The target is the bacterial transcriptional regulator MraZ.

Target sequence: MLFTGEHEHTIDAKNRLAIPAGFRAQWRESRDGAAWYAVPWVGGVIRLYTERAFEERAAAGRLTLTPEEDEAELQATLYGLTARTEMDSAGRVRLPDGMLALVGLGSEVVLIGAGDRLEIRDRSAWRSGRTGRLAQMPVLMSRVNAKRQGRGGE

Starting nanobody, numbered sequentially along its chain: EVQVVESGGGLVQPGGSLRLSCAASGFGSSLRHSWIAWYRQAPGNQHERVAIIFTTGRTAYPDSVKGRFTISRDNAKNTGYLQMNSLKSEDTAVYYCARILFSSDTPGRHIYWGQGTQVTVSS

All structures and binding changes described here are computational predictions, not experimental observations.

What does T55S, a swap in the nanobody's CDR2 loop, do?

Result: It is predicted to boost binding, and this variant becomes the baseline. Serine keeps threonine's hydroxyl but drops its methyl group. Side-chain and backbone hydrogen bonds to target E55 remain, while the bond to target E51 disappears, as does a backbone bond between binder S103 and target R84. These losses don't explain the gain.

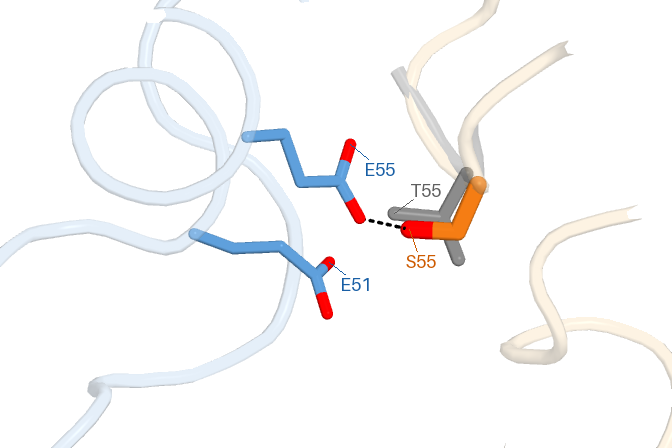
T55S beside target E51 and E55, with the old side chain gray, the new one orange and target residues blue. The close-ups each come from a single predicted structure, whose polar contacts are dashed; only those that persist from model to model count as bonds in the text.

How does F54V, next door in CDR2, fare?

Result: The swap is predicted to diminish binding sharply. The binder's phenylalanine lies against E55, A58 and A59 on a target helix, whereas valine reaches only E55. The small alanines probably leave a surface that suits a broad ring, and new hydrogen bonds from the nanobody framework don't compensate.

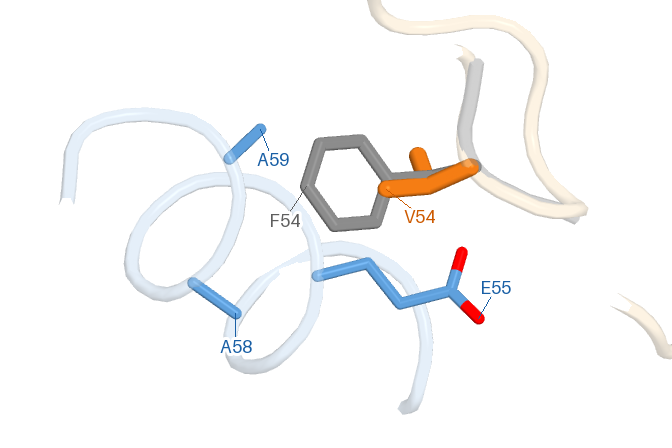
F54V with target E55, A58 and A59.

What about P107L in CDR3?

Result: Predicted binding is essentially unchanged, so the baseline keeps proline. Proline touches target L81, A83 and P96, while leucine touches P96, G98 and M99. This looks like an even trade between neighboring nonpolar patches.

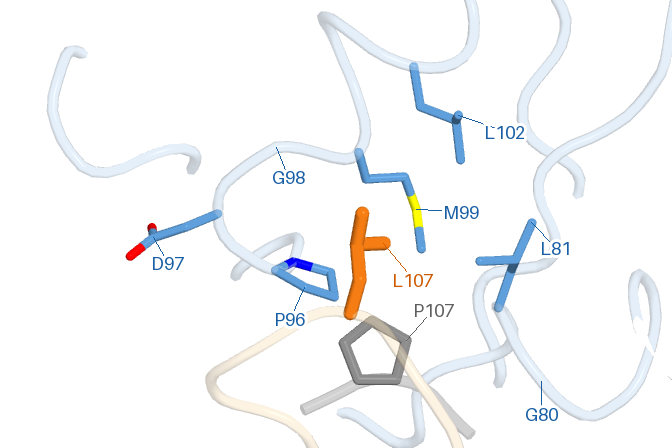
P107L among target residues including L81, P96, G98 and M99.

What happens with F54H in CDR2?

Result: Histidine is predicted to diminish binding greatly. The variant yields no reliable bound structure, so its contacts can't be read. A smaller, more polar ring may be a poor cover for target A58 and A59.

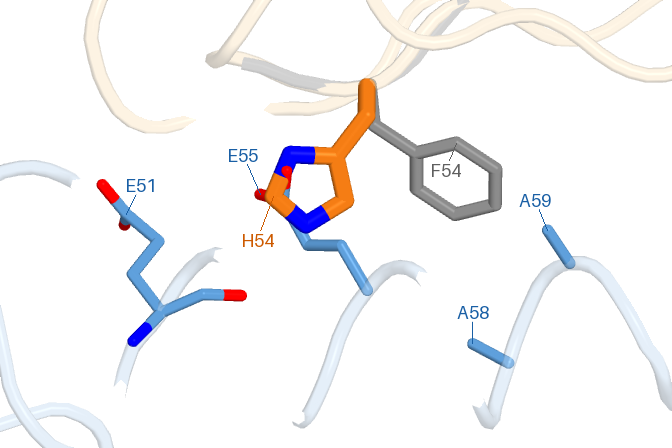
F54H overlaid on the baseline's pose, near target E51, E55, A58 and A59.

And F54G, at the same position?

Result: This too is predicted to diminish binding severely, and the nanobody can't be placed with confidence. Glycine has no side chain to lay against the target helix and may also loosen the loop. Binder F54 stays.

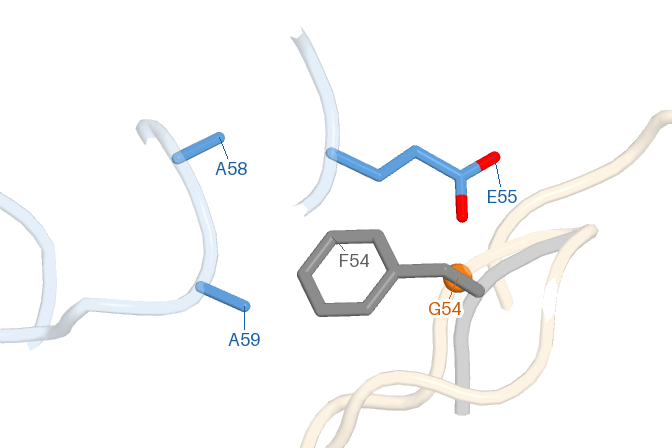
F54G alongside target E55, A58 and A59.

How does CDR3 respond to F102Y?

Result: The added hydroxyl is predicted to diminish binding steeply. Binder F102 nestles among target Y37, F54, Y79 and T82, a largely aromatic cluster. Tyrosine keeps most of these neighbors but loses target F54. The site may lack room, or a polar partner, for a hydroxyl at the ring's tip.

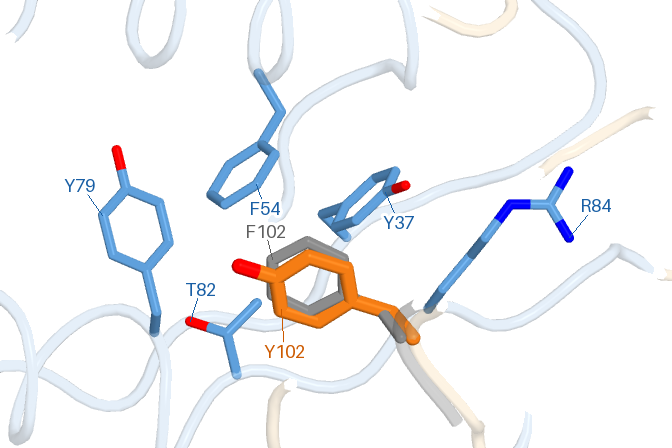
F102Y amid target Y37, F54, Y79, T82 and R84.

What comes of T56W in CDR2?

Result: Tryptophan is predicted to diminish binding. Threonine fits against target E51, R52 and E55, hydrogen bonding to E55 through its hydroxyl and making backbone bonds with R52 and E55. Tryptophan stretches to target E29 and G33 and bonds to E51, but gives up the side-chain bond to E55 and the backbone bond to R52. A compact polar fit seems to be worth more here than extra reach.

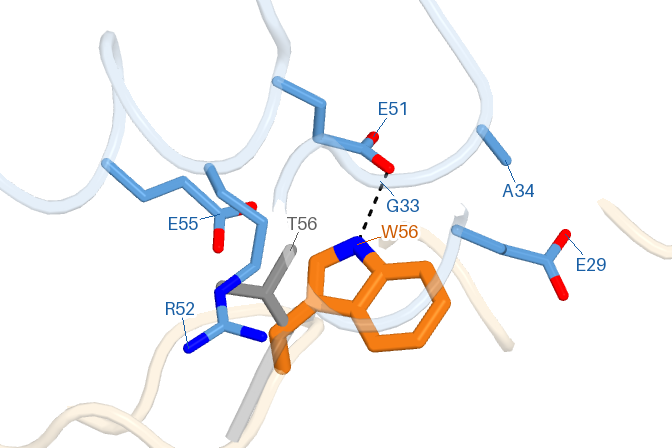
T56W with target E29, G33, E51, R52 and E55.

What is the effect of F102S in CDR3?

Result: Serine is predicted to diminish binding drastically, and no trustworthy model of the complex emerges. A short polar side chain would probably leave empty much of the space that phenylalanine fills between target Y37, F54 and Y79.

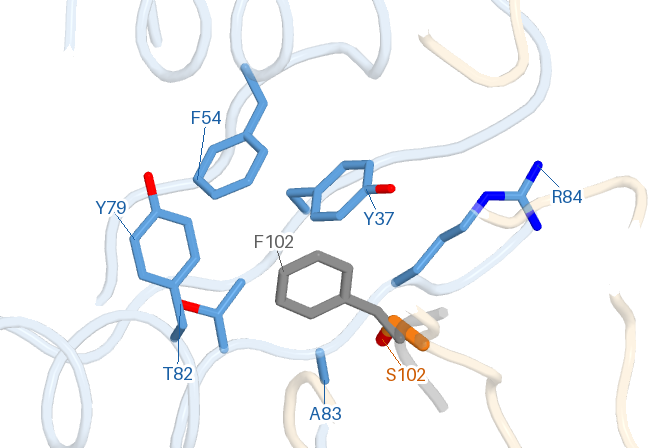
F102S near target Y37, F54, Y79 and T82.

Where does H33D, in CDR1, leave the design?

Result: It is predicted to diminish binding by a wide margin. Histidine rests against target R84 and hydrogen bonds to it. Aspartate forms a salt bridge with that arginine, but also brings its negative charge close to target E86. Repulsion from this neighbor, along with the cost of stripping water from a charged group, plausibly outweighs the attraction.

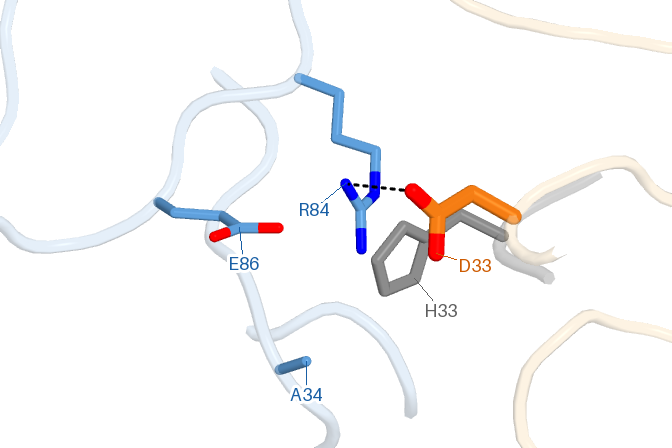
H33D beside target A34, R84 and E86.

How does F102H in CDR3 compare with the baseline?

Result: This swap is predicted to diminish binding. Histidine still meets target Y37 and Y79 and gains a backbone bond with R84, but loses target F54 and T82. The nanobody also shifts on the target, and binder W35 and S55 each lose a hydrogen bond to target E55. The smaller, polar ring appears to be only a partial substitute for phenylalanine.

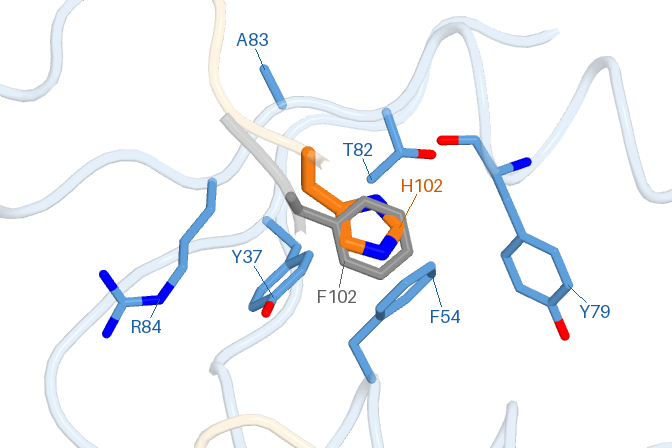
F102H with target Y37, F54, Y79, T82 and R84.

What does S104D, further along CDR3, change?

Result: Predicted binding holds about steady, and serine stays in the baseline. A salt bridge to target R84 replaces a backbone hydrogen bond with the same residue, while binder T56 picks up a bond to target R52. The exchange seems to balance out, so pairing opposite charges need not bring a net gain.

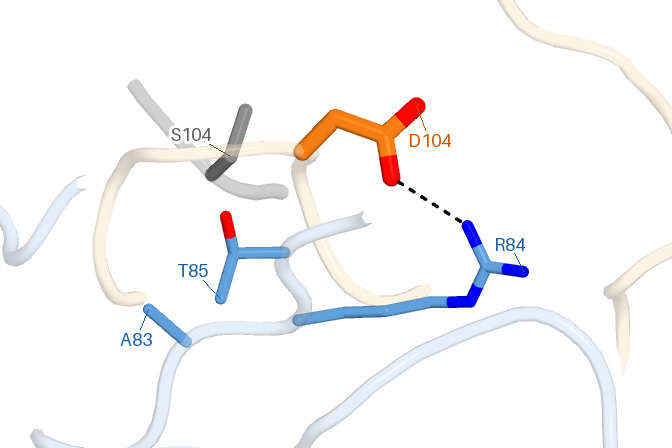
S104D next to target A83, R84 and T85.

What about F102Q, in the same loop?

Result: Glutamine is predicted to diminish binding heavily. The variant's placement is too uncertain for its contacts to be described. A flexible chain ending in a polar amide is presumably a poor match for the target's aromatic cluster.

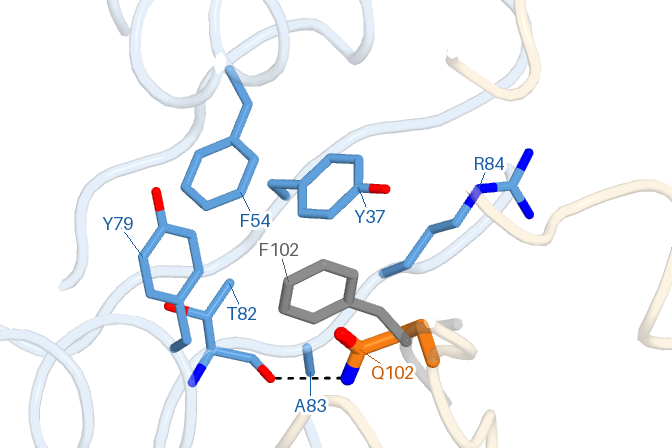
F102Q among target Y37, F54, Y79 and T82.

And how does F102L turn out?

Result: Leucine is also predicted to diminish binding, though less than glutamine. It keeps target Y37 and Y79 and adds a backbone bond with R84, but no longer reaches target F54 or T82. Nearby, binder W35 trades its contacts with target E55 for ones with Y37 and Y79. Being nonpolar is apparently not enough without the length and flat face of a phenyl ring.

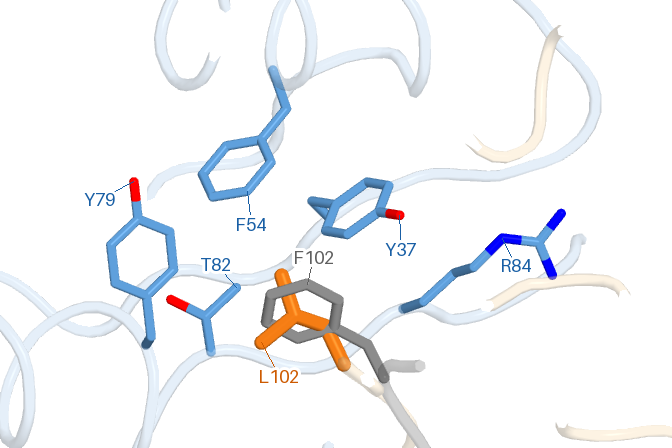
F102L alongside target Y37, F54, Y79, T82 and R84.

Back in CDR2, what follows from S55V?

Result: The swap is predicted to diminish binding, so serine is retained. Valine leans on target E51 and preserves the backbone bond to E55, but has no hydroxyl for the side-chain bond. Binder W35 loses its own hydrogen bond to E55 as well. Since serine outranks both threonine and valine, this spot between two glutamates seems to favor a small, unbranched hydrogen-bond donor.

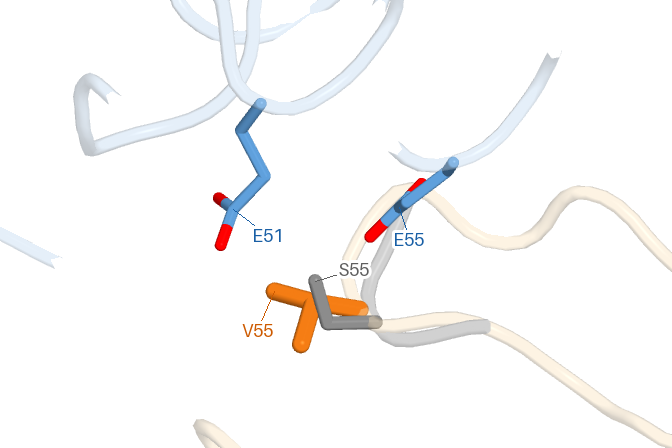
S55V beside target E51 and E55.

Where does F102V in CDR3 land?

Result: Valine is predicted to diminish binding greatly. It touches target Y37, T82 and A83 but misses the rings of target F54 and Y79, and binder W35 and S55 each give up a hydrogen bond to target E55. The side chain is probably too short to span the cluster, and the baseline keeps F102.

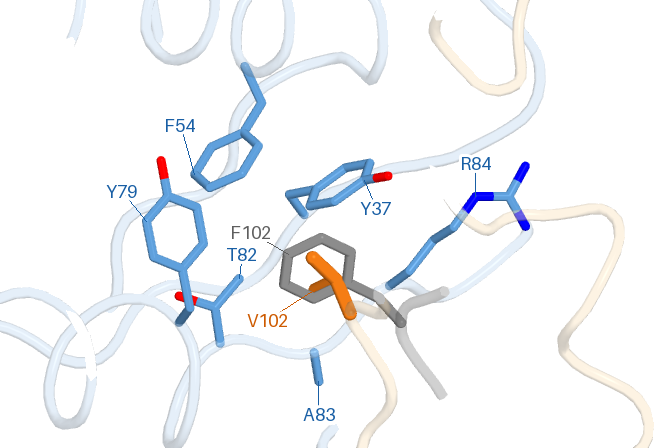
F102V amid target Y37, F54, Y79, T82 and A83.

What happens with R58V in CDR2?

Result: This swap is predicted to boost binding, and it joins T55S in the baseline. Arginine lies along target E56 and A59, whereas valine sits against target R52. Elsewhere, binder W35 gains contact with target Y79, and binder F102 exchanges target F54 for R84. Removing a long, flexible, positive side chain from the vicinity of target R52 may help, though the contacts alone don't settle the reason.

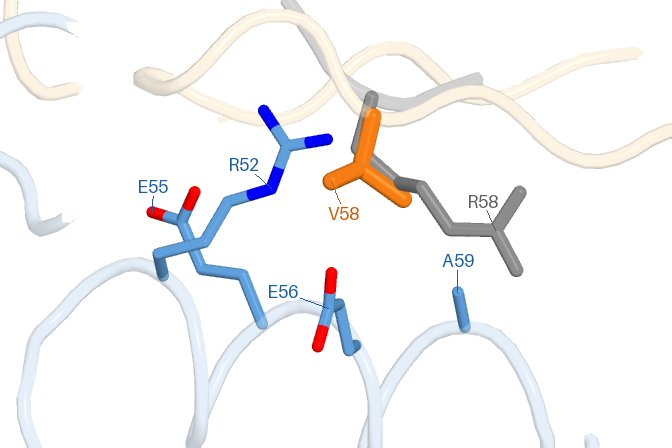
R58V with target R52, E55, E56 and A59.

The best variant overall carries T55S and R58V. Together, the swaps are predicted to boost binding greatly over the starting nanobody, with moderate confidence in the modelled interface.

Final nanobody: EVQVVESGGGLVQPGGSLRLSCAASGFGSSLRHSWIAWYRQAPGNQHERVAIIFSTGVTAYPDSVKGRFTISRDNAKNTGYLQMNSLKSEDTAVYYCARILFSSDTPGRHIYWGQGTQVTVSS

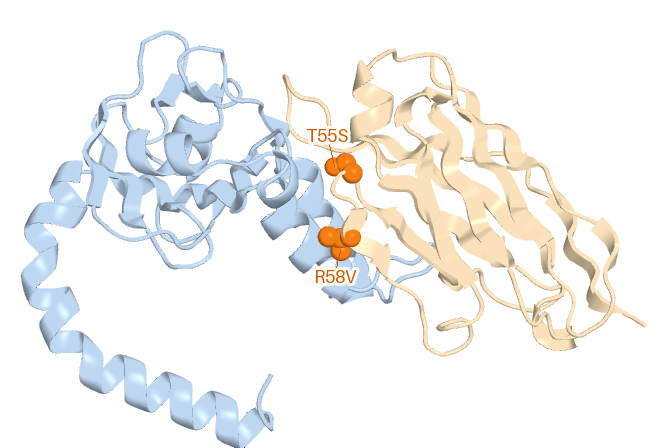
The final complex, with the target pale blue, the nanobody pale orange and the side chains changed by T55S and R58V as orange spheres.

So what does MraZ want from a binder? The predictions favor two phenylalanine anchors. Binder F54 covers the target helix at E55, A58 and A59, and binder F102 sits against target Y37, Y79 and T82. Every replacement tried at either position is predicted to diminish binding, whether smaller, more polar or just one hydroxyl larger.

Around these anchors, the models favor hydrogen bonds to target E55, supplied by binder W35, a small serine at 55 and a compact threonine at 56. They prefer valine to arginine at binder position 58, near target R52, and histidine to aspartate at 33, facing target R84. Binder positions 104 and 107 look more forgiving, though each on the evidence of a single swap. Besides altering the anchors, the predictions argue against a branched side chain at 55, a bulky ring at 56 and a negative charge at 33, close to target E86.